# Reshaping a nanobody against a bacterial zinc-ribbon protein

Our target is a bacterial DUF2116 family Zn-ribbon domain-containing protein: MKKCPVCESVIVGRTDKKFCSAKCKSVHQYETRQQTEAFYLEVDRQLKINRKILKTYNYKGYTTVRKSALLNDGFNPGFFTHYWKNSRGDVYFFVYDYGFLDLKKSGKNKYLIVQWQEYMRK

Our starting binder is this nanobody: EVQLVESGGGLVQPGRSLTLSCAASGFPFEEYIMGWYRQAPGKQRELVAAIIASFTRYADSVKGRFTISRDNAKNSIYLQMNSLRPEDTALYYCAATESDGRDEKTYWGQGTQVTVSS

Here is the predicted structure of the unmutated complex.
């Protein structure tokens, strides 16, 4: 006798039946996705958080913000989608349509936050 | 003490060019967002162009005609204004802004008049 892997009820019917019901099949599919896609979902969640934080500070299209303020809000600078390098060699990391640049040479521990501009398109 | 001194304004014919200059002192120049704003009579002051590091932002009305630039060795910013139009007539202000994400402090120059007329 086979047991349903979700509810442990005995499966009745054809020998190739895997779940006792359509409900249990749907629960299994959801749980399998959570297990097999965990890292993708973690990265996706952090990217969404990062974009929301950058957008909130950058209401006028550019600003500077202390790194500590962003980090306290849950920003993680290791998570971005792409980069843009200007002619001076500065590398802007973008989380979709909002970017950040480390102003480390200023000594102020700030990021410059910018919105994507058409001149950045190659 | 923060000082911003604009120069280069004047009366010009439509289609001509002007270069505005702003000499800055009294603050760590490289750490501030520098910009040009303008105010025509009866209108609100509006952003024309801003620059921080090598990032630039322009008002839609001036894109392709105006260029902001920065010379950190001279503590100066410039606005190259090409293909001038009568609607560009305004008092142009140099501005320096420090922001930490929550608080902003903006310092203003005295302004330099640009008049575009036949």
């Amino acid at each position: 006798m086979k047991k349903c892997p979700v509810c442990e009820s005995v499966i009745v019917g054809r020998t190739d039946k895997k779940f006792c019901s359509a409900k249990c099949k749907s629960v299994h599919q959801y749980e399998t996705r959570q297990q097999t896609e965990a890292f993708y979902l973690e990265v996706d969640r952090q990217l969404k958080i990062n974009r929301k934080i950058l957008k909130t500070y950058n209401y006028k299209g550019y600003t500077t913000v202390r790194k500590s303020a962003l980090l306290n809000d849950g920003f993680n600078p290791g998570f971005f989608t792409h980069y843009w390098k200007n002619s001076r060699g500065d590398v802007y990391f973008f989380v979709y349509d909002y970017g950040f640049l480390d102003l480390k040479k200023s000594g102020k521990n700030k990021y410059l936050i910018v919105q994507w501009q058409e001149y950045m398109r190659k | 003490e923060v000082q911003l001194v604009e120069s280069g304004g004047g009366l010009v014919q439509p289609g001509r060019s002007l270069t505005l200059s702003c000499a800055a002192s009294g603050f760590p120049f490289e750490e501030y967002i520098m910009g040009w704003y303008r105010q025509a009579p009866g209108k609100q002051r509006e952003l024309v162009a801003a620059i921080i590091a090598s990032f630039t932002r322009y008002a839609d009305s001036v894109k392709g005609r105006f260029t902001i630039s920065r010379d950190n060795a001279k503590n100066s910013i410039y606005l190259q204004m090409n293909s001038l139009r009568p609607e560009d007539t305004a008092l142009y202000y140099c501005a320096a802004t420090e922001s930490d994400g929550r608080d902003e402090k903006t310092y203003w120059g005295q302004g330099t008049q640009v008049t575009v007329s036949s």

The site centers on target strands bearing Tyr62, Thr64, Tyr92, Leu112 and Val114, bordered by basic residues such as Arg66 and Lys110. The binder's CDR1 lies by the target's Ser106 loop, CDR2 covers the aromatic and aliphatic residues, and CDR3 pairs with the Thr64 backbone.

Numbering is sequential along each chain. Substituted residues always belong to the binder, and their contact partners to the target. Every structure and binding outcome here is a prediction from a modeled interface, not a measurement.

## 1. E98D/S99Q

We begin in CDR3, where Glu98 only grazes Lys110, while Ser99 hydrogen-bonds to Thr63, Thr64 and Lys110. With both substitutions, predicted affinity rises, and we carry them forward.

Asp98 forms a salt bridge with Lys110. Gln99 keeps the backbone bonds, rests against Thr63 and adds a hydrogen bond to Thr64. A better-placed charge and a longer polar reach may both contribute.

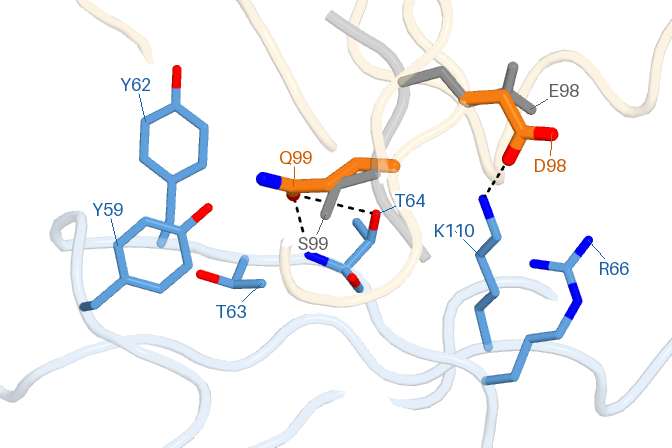
E98D/S99Q beside target Thr63, Thr64 and Lys110, with old side chains gray, new ones orange and target residues blue. The close-ups each come from a single predicted structure, whose polar contacts are dashed; the description keeps to bonds found in a majority of the models.

## 2. A53Q/F55R

In CDR2, Ala53 sits at the edge of Arg88, Tyr92, Leu101 and Leu112, and Phe55 lies against Tyr92, Val114 and Met120. Predicted binding is reduced relative to the best design so far.

The binder docks differently, with Gln53 by Val114 and Gln117, and Arg55 over at Asn58 and Tyr59. A charge probably suits Phe55's hydrophobic patch poorly.

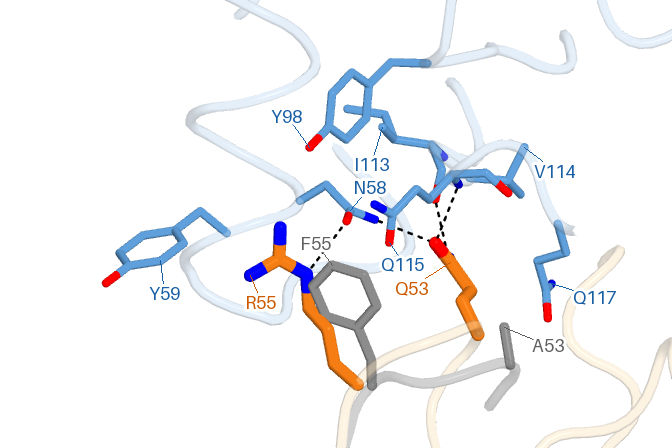
A53Q/F55R near target Asn58, Tyr59 and Val114, with the old binder laid onto the new pose.

## 3. E30F/Q99Y

Glu30 in CDR1 scarcely reaches Leu103 and Lys104, whereas Gln99 engages Thr63, Thr64 and Lys110. Predicted affinity falls sharply.

No reliable binding arrangement emerges, so we have no new contacts to read. Tyrosine may be too bulky where CDR3 meets the target strand.

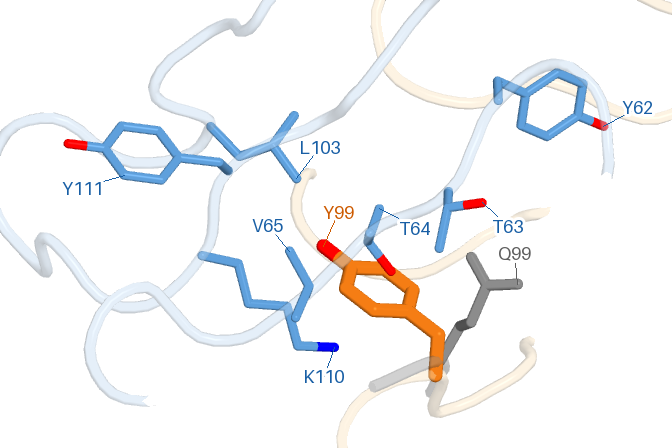
Q99Y laid onto the earlier pose, near target Thr63, Thr64 and Lys110.

## 4. F55N/G101L

Phe55 covers Tyr92, Val114 and Met120, and Gly101 in CDR3 pairs backbone to backbone with Thr64. This variant is expected to hurt badly.

Its placement on the target is uncertain. Asparagine gives up hydrophobic surface and leucine restricts a flexible backbone, so either could be responsible.

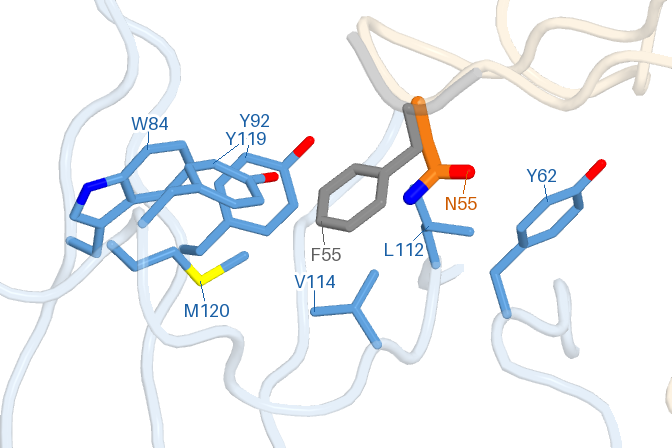
F55N with target Tyr92, Val114 and Met120.

## 5. E31D/Q99N

Here each side chain loses a methylene. Glu31 in CDR1 contacts Lys104, Asn109 and Lys110, while Gln99 bonds to Thr64 and Lys110. Predicted affinity is much lower.

The model finds no convincing complex. Since the functional groups are the same, reach may matter at one or both positions.

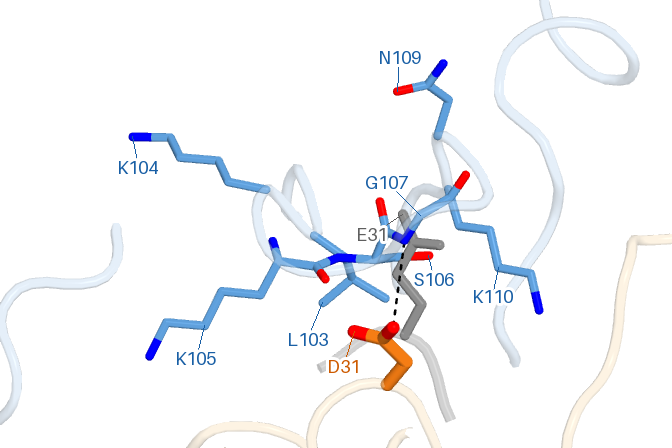
E31D with target Lys104, Asn109 and Lys110.

## 6. E30Q/A53L

Both old residues make only glancing contact, Glu30 with Leu103 and Lys104, and Ala53 around Tyr92 and Leu112. Predicted binding is greatly reduced.

Without a dependable structure, contacts cannot explain this. Perhaps branched leucine fits poorly at position 53.

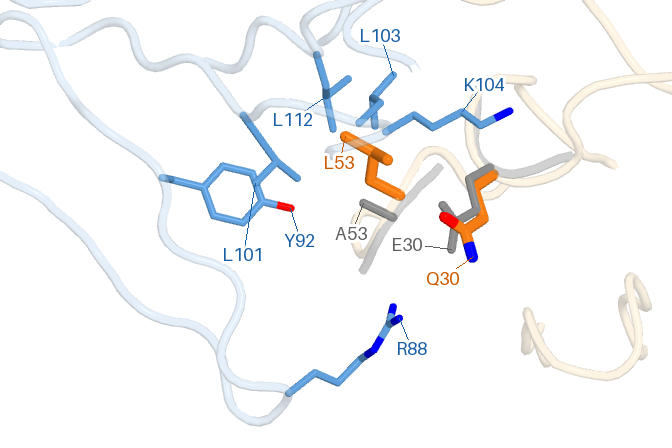
E30Q/A53L laid onto the earlier pose, near target Tyr92, Lys104 and Leu112.

## 7. F55Y/D100I

Phe55 occupies the Val114 patch, and Asp100 in CDR3 lies against Arg66, hydrogen-bonding to its backbone. Predicted affinity falls steeply.

Again the binder cannot be placed with confidence. Isoleucine removes an acid beside an arginine, and tyrosine brings a hydroxyl to a greasy surface. Both are plausible costs.

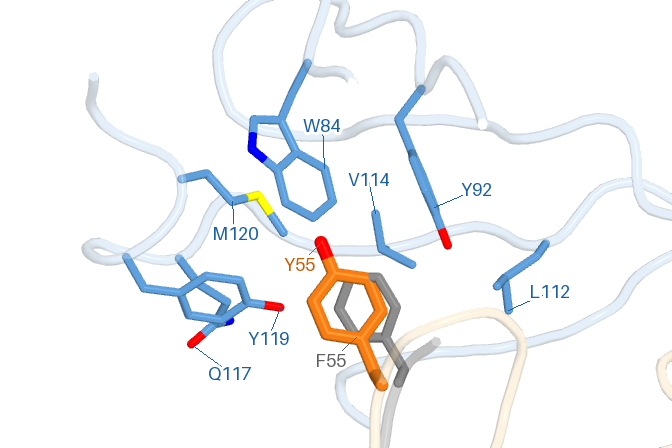
F55Y laid onto the earlier pose, near target Tyr92, Val114 and Met120.

## 8. E31Q/R57Q/D98Y

Glu31 and Asp98 both engage Lys110, and Arg57 in CDR2 leans on Tyr62. Predicted binding is essentially unchanged, so we stay with variant 1.

Gln31 merely brushes Ser106, Gln57 still meets Tyr62, and Tyr98 lies along Lys110 and hydrogen-bonds to it. That may offset the lost salt bridge.

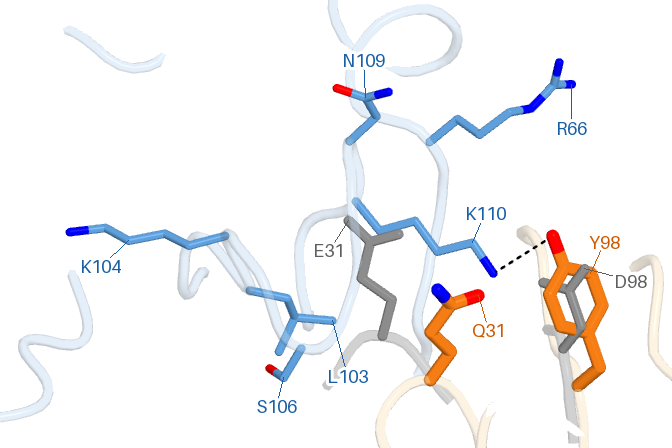
E31Q/D98Y with target Arg66, Ser106 and Lys110.

## 9. A53Q/S54D

Back in CDR2, Ala53 makes little contact, and Ser54 hydrogen-bonds to Asn86. Predicted affinity is higher, making this the best design so far.

Gln53 reaches Leu101, Leu103 and Leu112. Asp54 keeps the Asn86 bond, nestles against Trp84, hydrogen-bonds to Tyr92 and forms a salt bridge with Arg88. A carboxylate seems well matched to these donors, although neither substitution is tested alone.

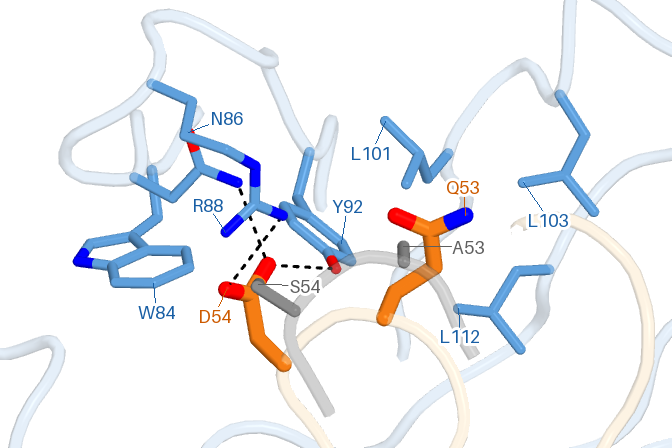
A53Q/S54D with target Asn86, Arg88, Tyr92 and Leu101.

## 10. Q53A/Q99D

Gln53 touches that leucine cluster, while Gln99 rests on Thr63 and bonds to Thr64 and Lys110. The pair is expected to hurt.

Ala53 withdraws from the leucines. Asp99 bonds to Thr63 but loses the side-chain bond to Thr64's backbone, and neighboring binder residue Asp100 loses its bond to Arg66. CDR3's hold may therefore loosen.

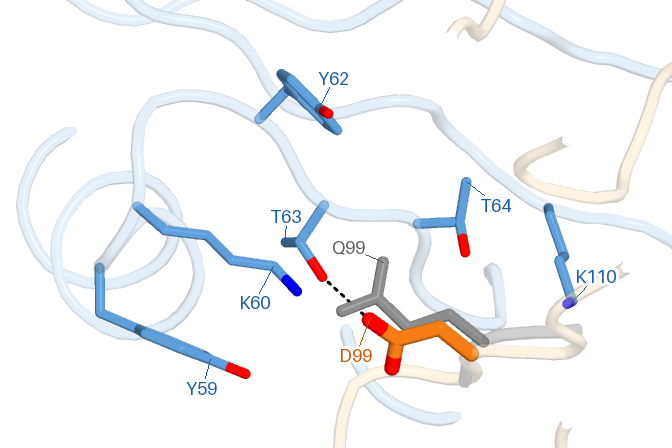
Q99D with target Thr63, Thr64 and Lys110.

## 11. D54I/F55W/R102I

Asp54 links Asn86, Arg88 and Tyr92, Phe55 covers the Val114 patch, and Arg102 in CDR3 touches Tyr59. Predicted affinity holds about level, and variant 9 remains our reference.

Ile54 trades polar bonds for packing against Trp84 and Arg88, and Ile102 still meets Tyr59. Trp55 spans Tyr62, Val114, Gln117 and Met120 and hydrogen-bonds to Tyr92, possibly compensating for the missing aspartate.

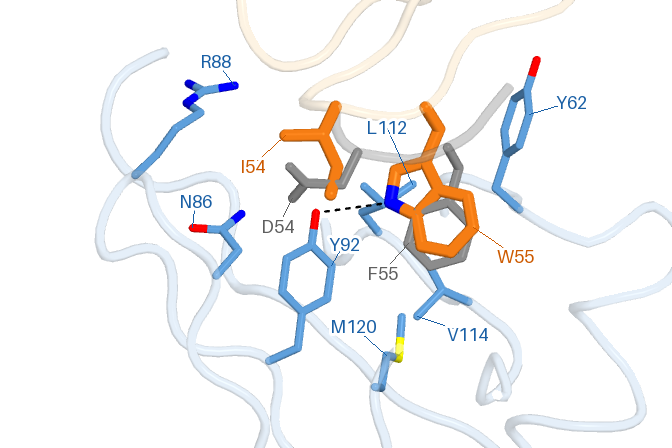
D54I/F55W with target Tyr62, Arg88, Tyr92 and Val114.

## 12. I52V/F55H/Q99S

Ile52 in CDR2 contacts Tyr62 and Leu112, Phe55 stretches from Tyr92 to Met120, and Gln99 lies on Thr63. Predicted affinity is far lower.

Val52 keeps its partners, and Ser99 bonds as it does in the starting design. His55 meets Tyr62 and Val114 and bonds to Tyr92, while the binder's Asp54 loses its own Tyr92 bond and some packing. That disturbance, with smaller side chains throughout, may explain the drop.

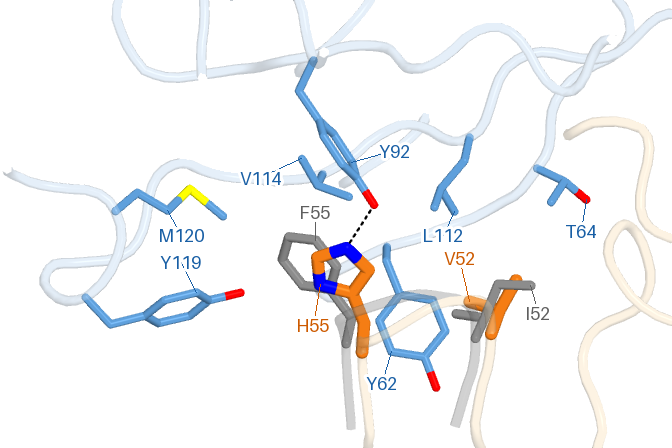
I52V/F55H with target Tyr62, Tyr92, Leu112 and Val114.

## 13. E31T/Q53A/F55M

Glu31 now bonds to Lys105 and Ser106, Gln53 touches the leucines, and Phe55 contacts Tyr92, Val114, Gln117 and Met120. Predicted binding is improved, and all three substitutions go forward.

Thr31 settles against Leu103, Ser106 and Lys110, with a backbone bond to Lys110. Met55 lies on Tyr62 and Val114, while Ala53 makes little contact. The binder's Asp54 gains a backbone bond to Tyr92, though it nears the like-charged Asp90. Snugger CDR1 packing and a flexible hydrophobe may outweigh the losses. Ala53's return also points toward Q99D as the problem in variant 10.

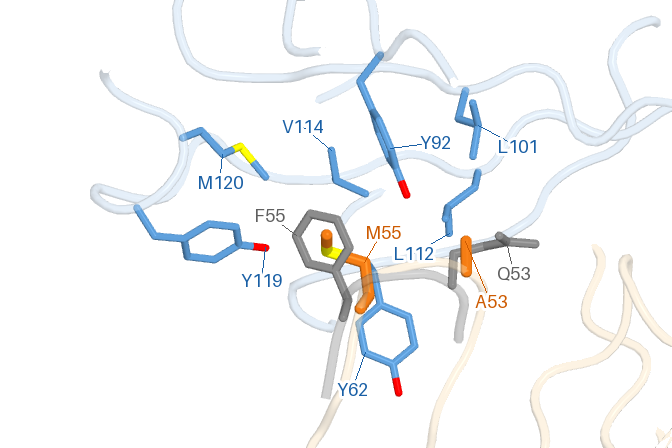
Q53A/F55M with target Tyr62, Leu112 and Val114.

## 14. P28T/T31R/D98Y

Pro28 in CDR1 touches Ser106 and Lys108, and Thr31 contacts Leu103, Ser106 and Lys110. Asp98 now forms salt bridges with Arg66, Lys108 and Lys110. Predicted affinity falls a long way.

Thr28 hardly reaches Ser106, Arg31 lies on Ser106 and Lys108, and Tyr98 simply rests against Lys110. D98Y is tolerated in variant 8, so the loss may reflect Asp98's larger role here, or arginine's added charge among target lysines.

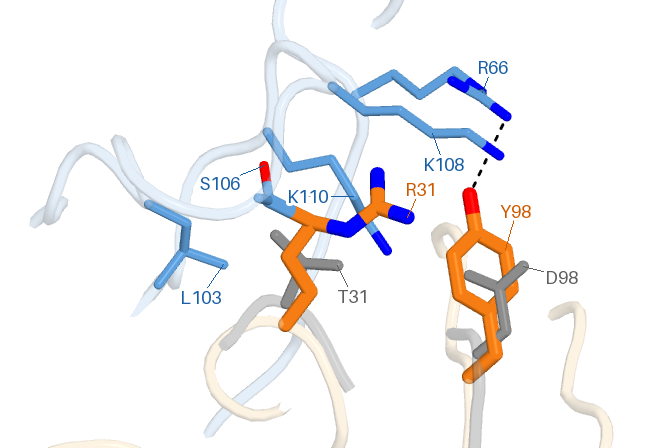
T31R/D98Y with target Arg66, Lys108 and Lys110.

## 15. T31H/D54L

Thr31 sits against Leu103 and Ser106, and Asp54 bonds to Asn86, Arg88 and Tyr92. Predicted binding is severely reduced.

There is no trustworthy complex to inspect. Leucine cannot make aspartate's side-chain bonds, but variant 11 tolerates isoleucine there, so histidine or the different neighbors may share the blame.

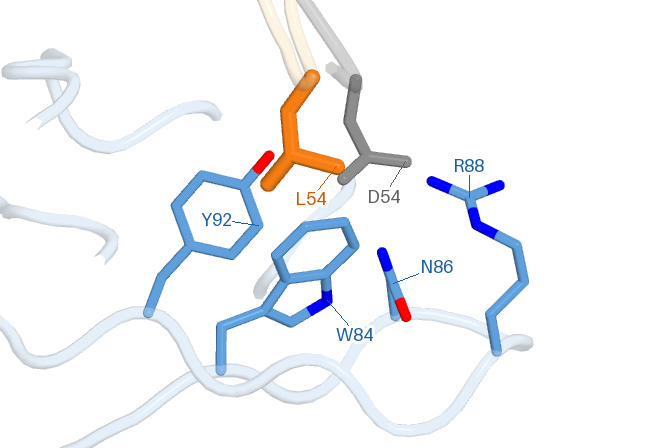
D54L laid onto the earlier pose, near target Trp84, Asn86, Arg88 and Tyr92.

## 16. T31S/G101I

Thr31 touches Leu103, Ser106 and Lys110, while Gly101's backbone bonds to Tyr59 and Thr64. Predicted affinity is lower.

Ser31 shifts to Lys105. Ile101 meets Tyr57 and Val65 but loses glycine's bonds, and the binder's Gln99 and Asp100 also give up hydrogen bonds. The added bulk probably disturbs CDR3's pairing with the strand.

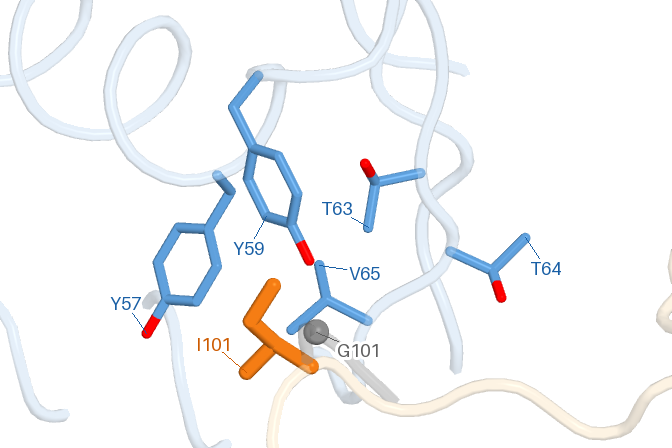
G101I with target Tyr57, Thr64 and Val65.

## What this target wants

The best design overall is variant 13, which carries E31T/S54D/F55M/E98D/S99Q and has much higher predicted affinity than the start: EVQLVESGGGLVQPGRSLTLSCAASGFPFETYIMGWYRQAPGKQRELVAAIIADMTRYADSVKGRFTISRDNAKNSIYLQMNSLRPEDTALYYCAATDQDGRDEKTYWGQGTQVTVSS

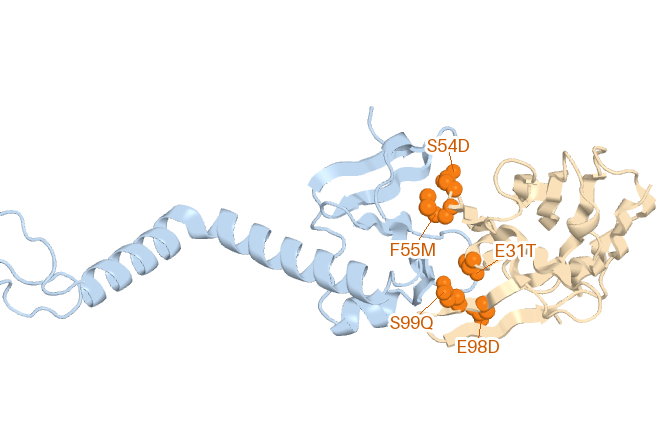
The final complex, with the target pale blue, the binder pale orange and side chains that differ from the start as orange spheres.

This interface is modeled with confidence, but substitutions always come in groups, so individual preferences remain inferences.

In the binder's CDR3, the predictions favor Asp98 facing the target's basic cluster, Gln99 and Gly101 bonding along Thr64, and Asp100 beside Arg66. In CDR2, they favor Asp54 among target Asn86, Arg88 and Tyr92, with hydrophobic Ile52 and Met55 over target Tyr62, Leu112 and Val114. Alanine suffices at binder position 53, and in CDR1 compact Thr31 suits the target's Ser106 loop.

The predictions argue against variants with arginine, asparagine, histidine or tyrosine at binder position 55, leucine at 53, replacements for Gln99, bulk at 101, or extra positive charge facing the target's lysines.